The target is a bacterial OsmC family peroxiredoxin.

Target sequence: MSQAQPTGLKISGRSVGPLSMVMHHGPSGATIQTTPPVDNGGDGSSFSPTDLCAASLGACASTIILLAAQRHQIPLAGITFDLVKQMNQSPRRLGRLIVTYVLDTDCTEESFAVLVAAGRACPVRLTLGPDVLVEERYVRASDPAERTSP

Starting minibinder sequence: DEEEEEERILRKMKAFINLNMEDFADAAGLDDDDDYYDEREFERLARLYFEVFADYLKRNYSNFSRSAIEYASDYFEEYMRDAFEEYLRRRRR

Backbone model:
Amino acid sequence: MSQAQPTGLKISGRSVGPLSMVMHHGPSGATIQTTPPVDNGGDGSSFSPTDLCAASLGACASTIILLAAQRHQIPLAGITFDLVKQMNQSPRRLGRLIVTYVLDTDCTEESFAVLVAAGRACPVRLTLGPDVLVEERYVRASDPAERTSP
Amino acid sequence: DEEEEEERILRKMKAFINLNMEDFADAAGLDDDDDYYDEREFERLARLYFEVFADYLKRNYSNFSRSAIEYASDYFEEYMRDAFEEYLRRRRR
Repeated sequence: MSQAQPTGLKISGRSVGPLSMVMHHGPSGATIQTTPPVDNGGDGSSFSPTDLCAASLGACASTIILLAAQRHQIPLAGITFDLVKQMNQSPRRLGRLIVTYVLDTDCTEESFAVLVAAGRACPVRLTLGPDVLVEERYVRASDPAERTSP
Repeated sequence: DEEEEEERILRKMKAFINLNMEDFADAAGLDDDDDYYDEREFERLARLYFEVFADYLKRNYSNFSRSAIEYASDYFEEYMRDAFEEYLRRRRR
């Protein structure tokens, strides 16, 4: 018998230039590039690795909400989100993720709660450990106070 | 009175849990042939759903007292578990 290979989805990566990484999604061939942030030796020209980790929360919750809307036939024209990433020091790690999701929907409050519950239970949210503080807000596009960001 | 308030909030809790059961089961991640679930992950997931339920009540039914919401929290996980296990039994038939 040949040596066992781990099962699961394969992602590969290689360094390019001084501090950048290119990663390849095995099944699709899609790529993502990272560089360090300005406050950690980089030029800030792309997402840093911790930026990708933070962005994955917003993307994951949004995706699960869209799927729940399809399942329940809840009208949902789209989702946007704005996320603020805050780093801890000692050790340097993600500390706090502050995210607001704006759902373009006129559904009932009961249906809206279904969508919110789905987003809060998304896989990335469940994967983040208790040391990462996640503050989530879910608002409708029709709420004018929630659409304004200084 | 408190007894009427408690009956009302439990009725809303049960309706909320039933409405969300399929999504809850997907998040719990069981496949068709596996009826085992991790108790710690179940409790975490139920807590997330309770937080949404409680916020929904506060936003839409401002006449529930803080003590009524705490009363619902004492029963939420138990009812979620009962409903989830019944959901799994129905899927296996």

All structures and effects described here come from computation and were not measured in experiments.

## Mutant 1

Which way is affinity predicted to shift with glutamine in place of the binder's Asn20, histidine in place of Asp26 and glutamate in place of Tyr49?

Result: Sharply downward from the starting design, with no reliable bound structure. Asp26, on helix 1, loses the charge behind its salt bridge to the target's Arg71. On helix 2, a carboxylate replaces the ring covering the target's nonpolar Ala117. Either could be costly.

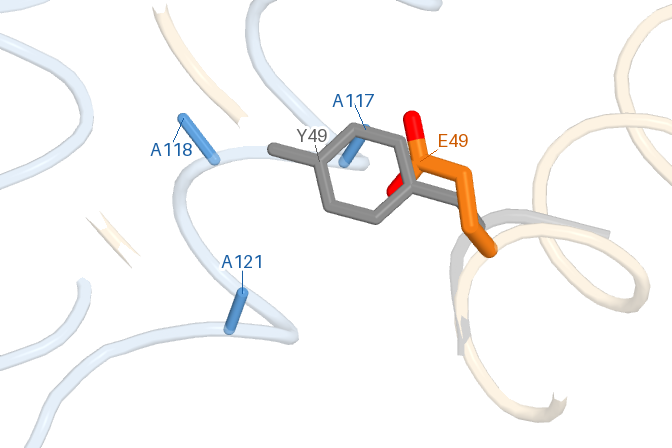
Glutamate in place of Tyr49, overlaid on the earlier pose near Ala117, Ala118 and Ala121, with the old side chain gray, the new one orange and target residues blue. Only one of the repeated predictions is pictured each time, with dashes for its possible hydrogen bonds; the text follows the consensus of the predictions, so the two can differ.

## Mutant 2

With tryptophan in place of Glu22, glutamine in place of Asp23, phenylalanine in place of Leu48 and threonine in place of Val52, where does predicted binding go?

Result: Steeply down, and the binder cannot be placed with confidence. Glu22 and Asp23 both pair with the target's Arg71, which neutral replacements cannot do electrostatically. Threonine also brings a hydroxyl to the largely nonpolar patch under Val52.

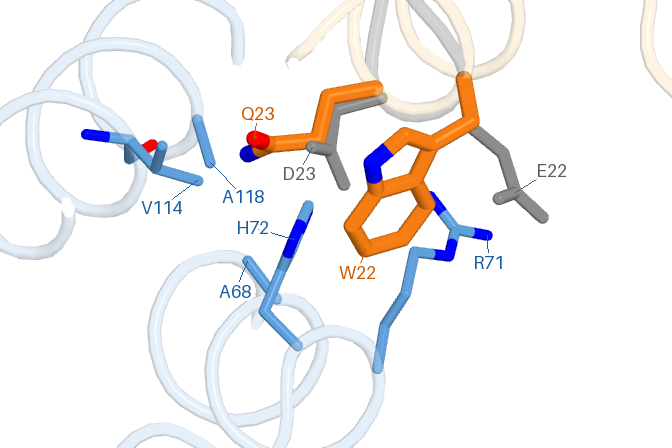
Tryptophan in place of Glu22 and glutamine in place of Asp23, overlaid on the earlier pose near the target's Arg71 and His72.

## Mutant 3

Do lysine in place of Glu22, asparagine in place of Asp23, phenylalanine in place of Leu48 and serine in place of Tyr49 reduce predicted affinity?

Result: Yes, greatly, leaving no trustworthy pose. Two acidic partners of the target's Arg71 disappear, and one becomes a positive charge that may repel it. Serine is also probably too small to cover the target's Ala117 as tyrosine does.

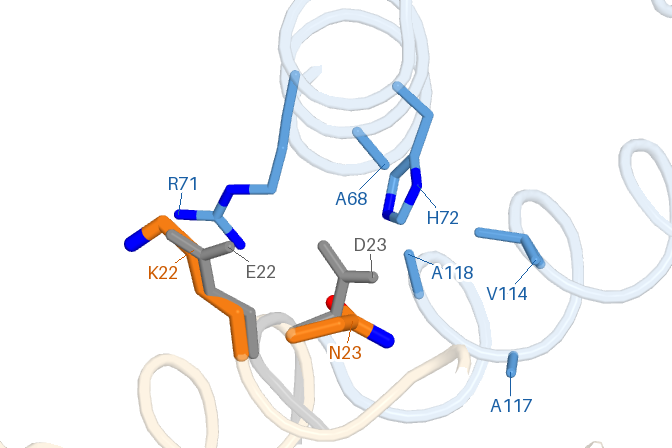
Lysine in place of Glu22 and asparagine in place of Asp23, overlaid on the earlier pose near the target's Arg71 and His72.

## Mutant 4

In which direction does arginine in place of Ala15 move predicted affinity?

Result: Upward, making this the best design so far. Ala15, on helix 1, has no lasting contact with the target. Arginine reaches the target's Glu110, lies against it and forms a salt bridge, which probably explains the gain. Nearby, the binder's Asn20 takes over from Leu19 in touching the target's Val114.

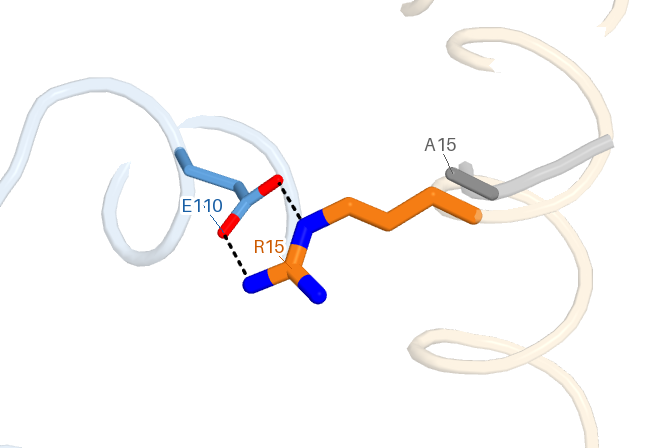
Arginine in place of Ala15, beside the target's Glu110.

## Mutant 5

For the mutant with isoleucine in place of Val52, does modelled binding change?

Result: Yes, it deteriorates greatly against the best design so far. Val52 nestles among the target's Ala113, Val116, Ala117 and Arg120, while isoleucine here keeps only Ala117 and Arg120. The binder's Arg44 also loses its hydrogen bond to the backbone of the target's Arg125. One extra carbon seems enough to disturb how helix 2 sits.

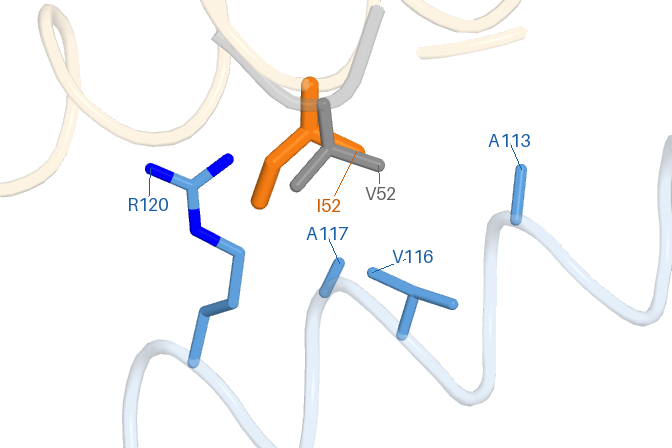
Isoleucine in place of Val52, with the target's Ala113, Val116, Ala117 and Arg120.

## Mutant 6

Is affinity expected to fall with asparagine in place of Asp23, valine in place of Leu45 and glutamine in place of Val52?

Result: Yes, a long way. Asn23 hydrogen-bonds to the target's Arg71 and His72 but gives up the salt bridge. Val45 still meets the target's Leu126. Gln52 loses the target's Ala113 while hydrogen-bonding to Arg120, which also gains a salt bridge from the binder's Asp55. These new polar contacts apparently cannot offset the losses.

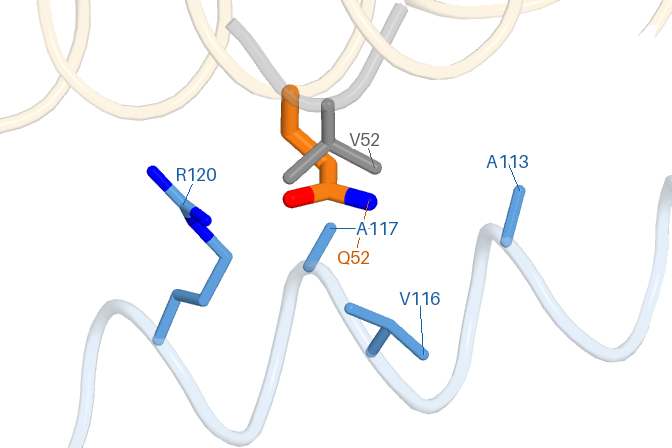
Glutamine in place of Val52, with the target's Ala113, Val116, Ala117 and Arg120.

## Mutant 7

How does predicted affinity respond to phenylalanine in place of Leu19, threonine in place of Asp26, lysine in place of Arg44 and methionine in place of Leu48?

Result: It drops steeply, and no dependable complex emerges. Threonine cannot maintain the salt bridge to the target's Arg71. Arg44 hydrogen-bonds to the target's backbone at Arg125, Leu126 and Leu128, a network that lysine's single amino group may struggle to reproduce.

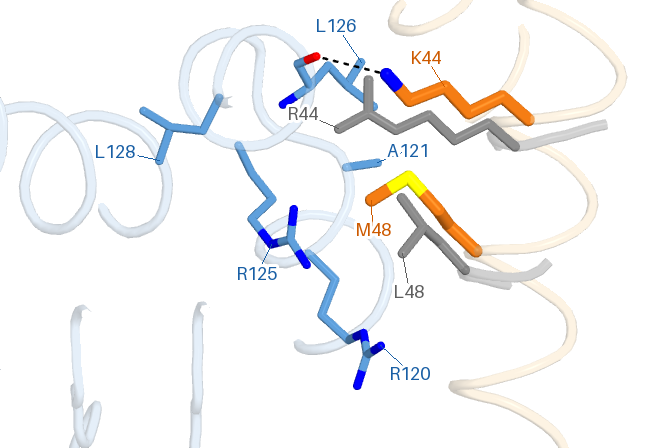
Lysine in place of Arg44 and methionine in place of Leu48, near the target's Arg120, Arg125, Leu126 and Leu128.

## Mutant 8

With glycine in place of Asn20, glutamine in place of Asp23 and arginine in place of Tyr56, which way does computed binding move?

Result: Far downward, with the pose left uncertain. Tyr56 spreads its ring across the target's Glu109, Glu110 and Ala113. Arginine might seem suited to those acids, but it comes with the loss of Asp23's charge and a glycine that may loosen helix 1, so its own effect is unknown.

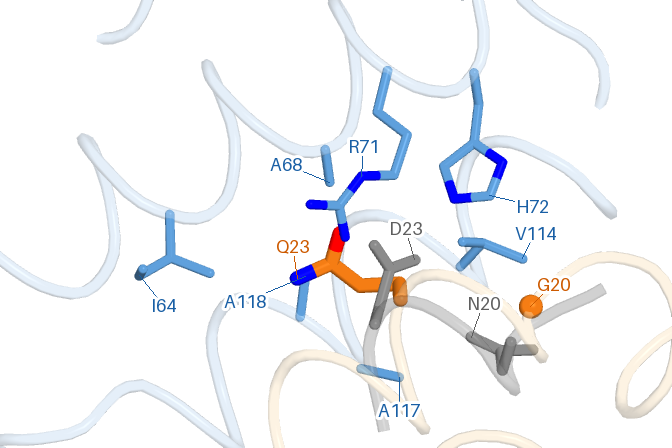
Glycine in place of Asn20 and glutamine in place of Asp23, near the target's Arg71, His72 and Val114.

## Mutant 9

Do glutamine in place of Ala27, glutamate in place of Arg44, asparagine in place of Leu45 and leucine in place of Asn60 lower predicted affinity?

Result: Yes, severely, and no convincing bound arrangement is found. Glutamate could attract the target's Arg125, but it cannot donate Arg44's hydrogen bonds to the backbone there. Asparagine also replaces a hydrophobic partner of the target's Leu126. Both plausibly undermine this end of helix 2.

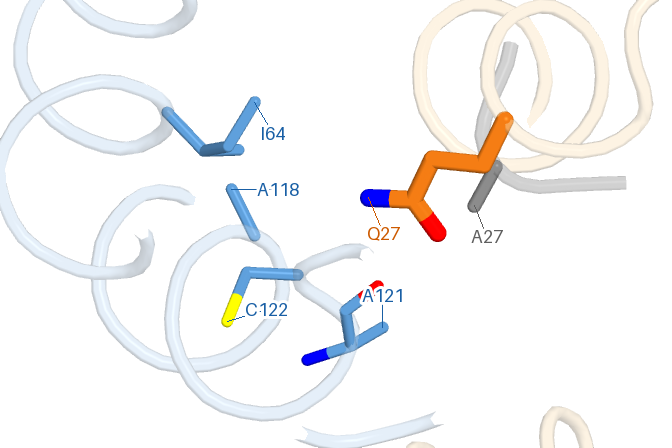
Glutamine in place of Ala27, near the target's Ile64, Ala118, Ala121 and Cys122.

## Mutant 10

In which direction does valine in place of Leu45 shift predicted affinity?

Result: Neither; it is about level with the best design so far, and the change is not kept. Valine preserves the contact with the target's Leu126, and the binder's Leu48 now reaches the target's Ala121. A smaller hydrophobic residue seems sufficient, which points to the other two changes as the trouble in mutant 6.

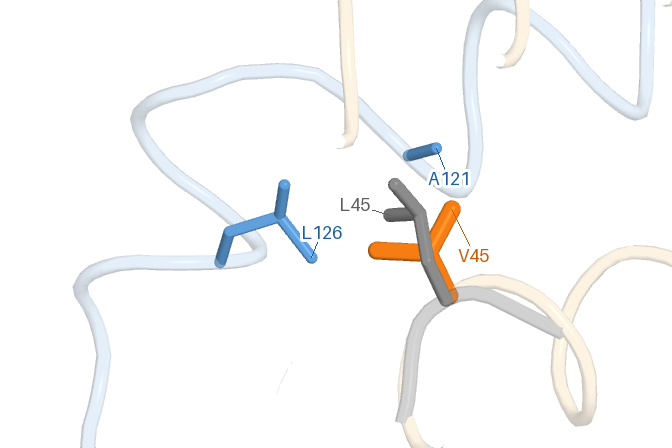
Valine in place of Leu45, with the target's Ala121 and Leu126.

## Mutant 11

What happens to modelled binding with glutamate in place of Asp26, valine in place of Ala27, phenylalanine in place of Arg44 and glutamine in place of Glu51?

Result: It deteriorates badly, without a credible pose. Position 26 stays acidic, but phenylalanine cannot supply Arg44's hydrogen bonds, and glutamine removes Glu51's salt bridge to the target's Arg120. Losing these polar anchors on helix 2 is a likely cause.

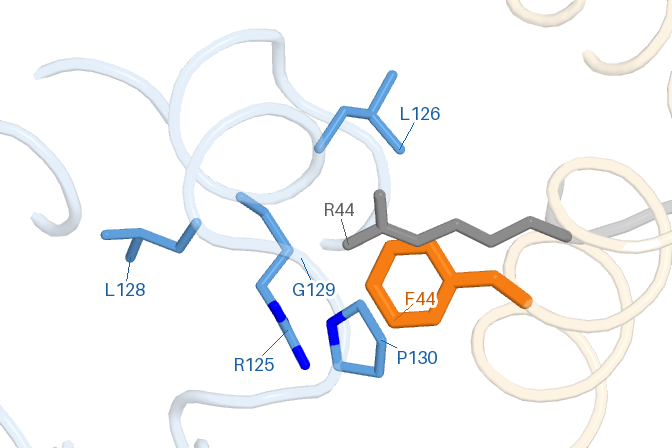
Phenylalanine in place of Arg44, near the target's Arg125, Leu126 and Leu128.

## Mutant 12

Do arginine in place of Lys14, threonine in place of Asp31 and isoleucine in place of Leu48 reduce predicted affinity?

Result: No, they raise it, and all three enter the best design so far. Position 14, on helix 1, and position 31, in a loop, make no persistent target contact before or after. Ile48 rests against the target's Arg120 as leucine did, while the binder's Val52 loses touch with that residue. The contacts do not explain the gain.

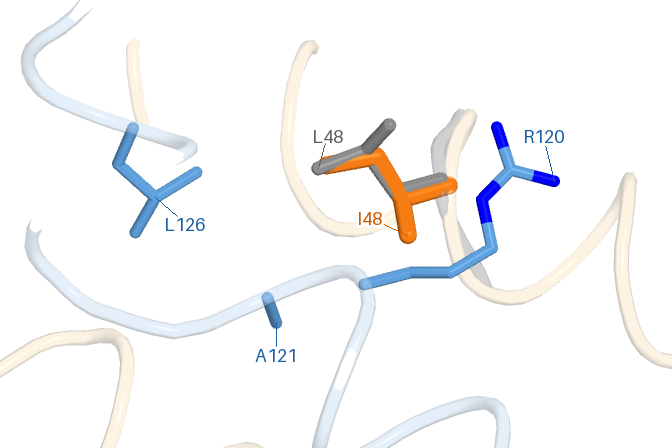
Isoleucine in place of Leu48, with the target's Arg120, Ala121 and Leu126.

## Mutant 13

Which way is affinity expected to go with serine in place of Asn20, proline in place of Asp23 and isoleucine in place of Val52?

Result: Downward. Proline still touches the target's His72 but forfeits the hydrogen bond to it and the salt bridge to Arg71, and it may strain helix 1. Ser20 only grazes the target's Val114, while the binder's Phe16 gains contact with Ala113 and Val114. Ile52 keeps valine's contacts this time and adds the target's Arg120, although Arg44 again loses its backbone bond to the target's Arg125.

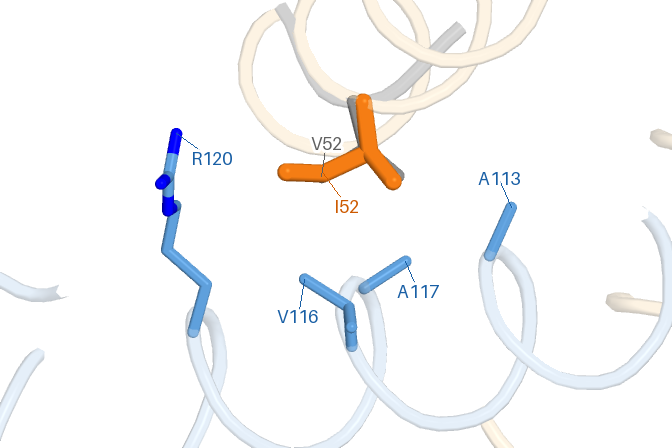
Isoleucine in place of Val52, beside the target's Ala113, Val116, Ala117 and Arg120.

## Mutant 14

For the mutant with lysine in place of Ser73, does predicted binding move?

Result: Not appreciably, so serine stays. Position 73 lies on helix 3, where neither side chain engages the target. Elsewhere, Arg15 lies less closely against the target's Glu110 and Glu22 loses a backbone hydrogen bond to the target's Arg71, at no evident cost.

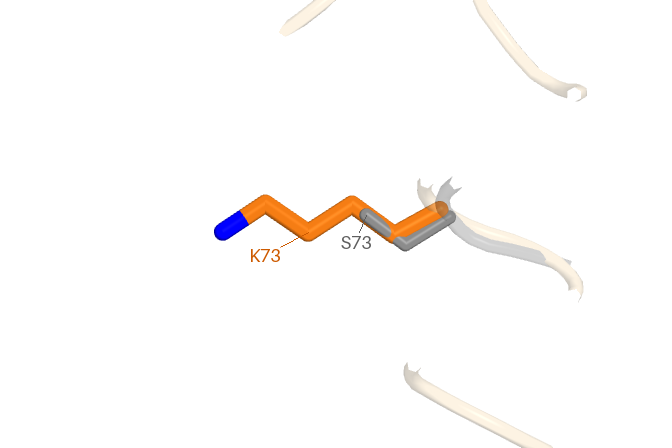
Lysine in place of Ser73, with no target residue close enough to draw.

## Mutant 15

Is predicted affinity reduced by arginine in place of Asn18, serine in place of Asn20, asparagine in place of Asp34 and lysine in place of Arg59?

Result: No, it rises, and this becomes the best design so far. Lys59, on helix 2, forms a salt bridge with the target's Glu146, where arginine had no stable contact. As in mutant 13, Ser20 draws back from the target's Val114 while Phe16 settles against Ala113 and Val114, perhaps because serine leaves more room. Positions 18 and 34 remain clear of the target. No single change can be credited.

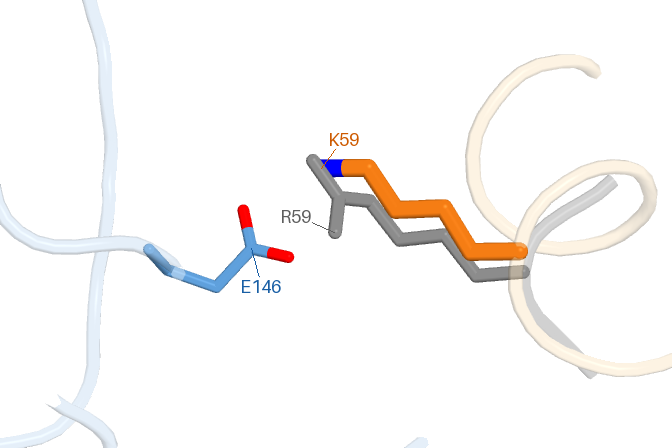
Lysine in place of Arg59, beside the target's Glu146.

## Mutant 16

Where does computed affinity go with histidine in place of Arg15, isoleucine in place of Leu19, leucine in place of Asp26 and arginine in place of Lys59?

Result: Downward. Ile19 keeps leucine's contacts with the target's Glu110 and Val114, so lost charge pairing is the likelier cause. His15 offers Glu110 only a hydrogen bond, and Arg59 fails to pair with the target's Glu146. Leu26 merely leans against the target's Arg71, which loses its salt bridge from Glu22 too.

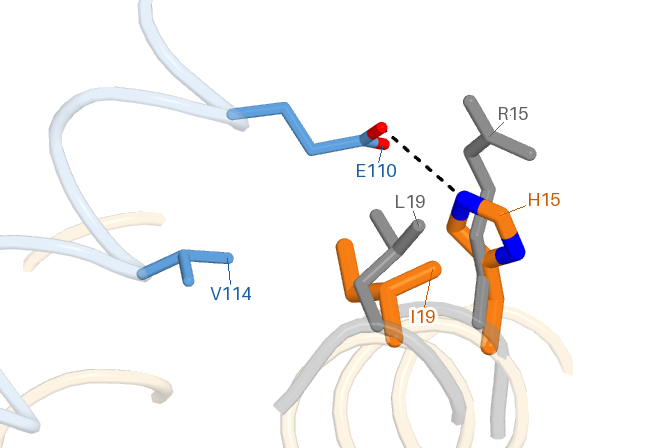
Histidine in place of Arg15 and isoleucine in place of Leu19, with the target's Glu110 and Val114.

## Mutant 17

With glutamine in place of Phe16, serine in place of Leu19, aspartate in place of Glu22 and phenylalanine in place of Asn60, how does predicted binding change?

Result: It deteriorates greatly. Gln16 hydrogen-bonds to the backbone of the target's Glu110, but it and Ser19 largely give up the hydrophobic cover over Val114, a probable source of the loss. The shorter Asp22 makes no salt bridge to the target's Arg71, and the bridges from Arg15 and Lys59 vanish too. Phe60 meets the target's Glu109, as asparagine did.

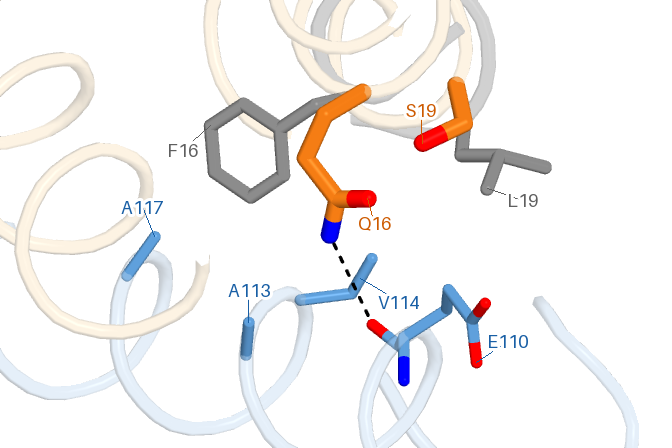
Glutamine in place of Phe16 and serine in place of Leu19, near the target's Glu110, Ala113, Val114 and Ala117.

## Mutant 18

Do lysine in place of Glu22, glutamate in place of Asp26, serine in place of Arg44 and leucine in place of Lys59 lower predicted affinity?

Result: Yes, by a wide margin. Glu26 preserves a salt bridge to the target's Arg71, but Lys22 sets a like charge against it. Ser44 loses hold of the target's Leu126, and Leu59 leaves Glu146 without its partner. The losses across both helices probably add up.

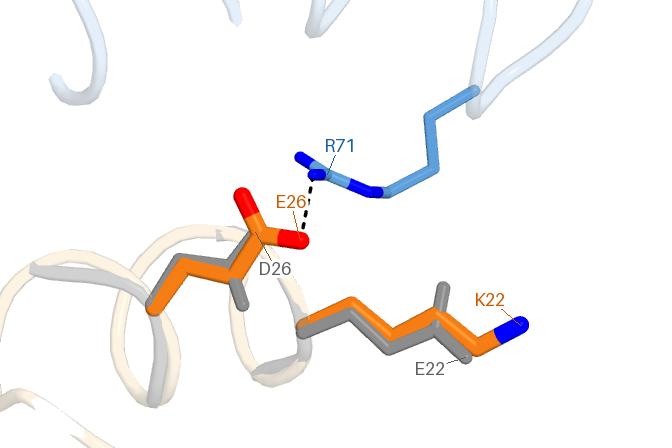
Lysine in place of Glu22 and glutamate in place of Asp26, beside the target's Arg71.

## What the predictions favor

The best design overall is mutant 15, which carries forward the changes from mutants 4 and 12. It is predicted to bind far better than the starting design, with a confidently modelled interface.

Final sequence: DEEEEEERILRKMRRFIRLSMEDFADAAGLTDDNDYYDEREFERLARIYFEVFADYLKKNYSNFSRSAIEYASDYFEEYMRDAFEEYLRRRRR

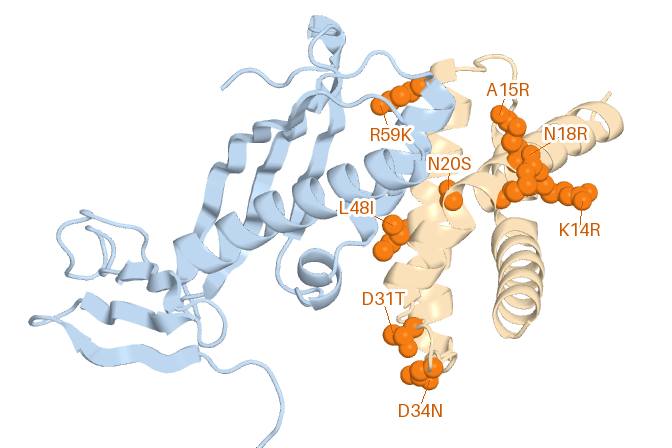
The whole final complex, with the target pale blue, the binder pale orange and side chains that differ from the start shown as orange spheres.

The predictions favor a hydrophobic center on binder helices 1 and 2. Phe16 and Leu19 cover the target's Val114, Tyr49 covers Ala117, and Tyr56 spans Glu109, Glu110 and Ala113. Compact Val52 fits against the target's Ala113, Val116 and Ala117, and Ile48 lies along Arg120. Binder position 45 accepts leucine or valine against the target's Leu126.

Around this center, they favor complementary charges. Binder Glu22, Asp23 and Asp26 gather around the target's Arg71, and Glu51 pairs with Arg120. Binder Arg15, the only single change with a predicted gain, meets the target's Glu110, while lysine at 59 reaches Glu146. Arg44 appears worth keeping for its hydrogen bond to the backbone of the target's Leu126, despite the like charge of nearby Arg125.

The predictions argue against enlarging Val52, removing the acids facing the target's Arg71, replacing Arg44, or making the hydrophobic center polar. Apart from isoleucine at 52, these warnings rest on mutants with several changes, so the cost of each alone remains uncertain.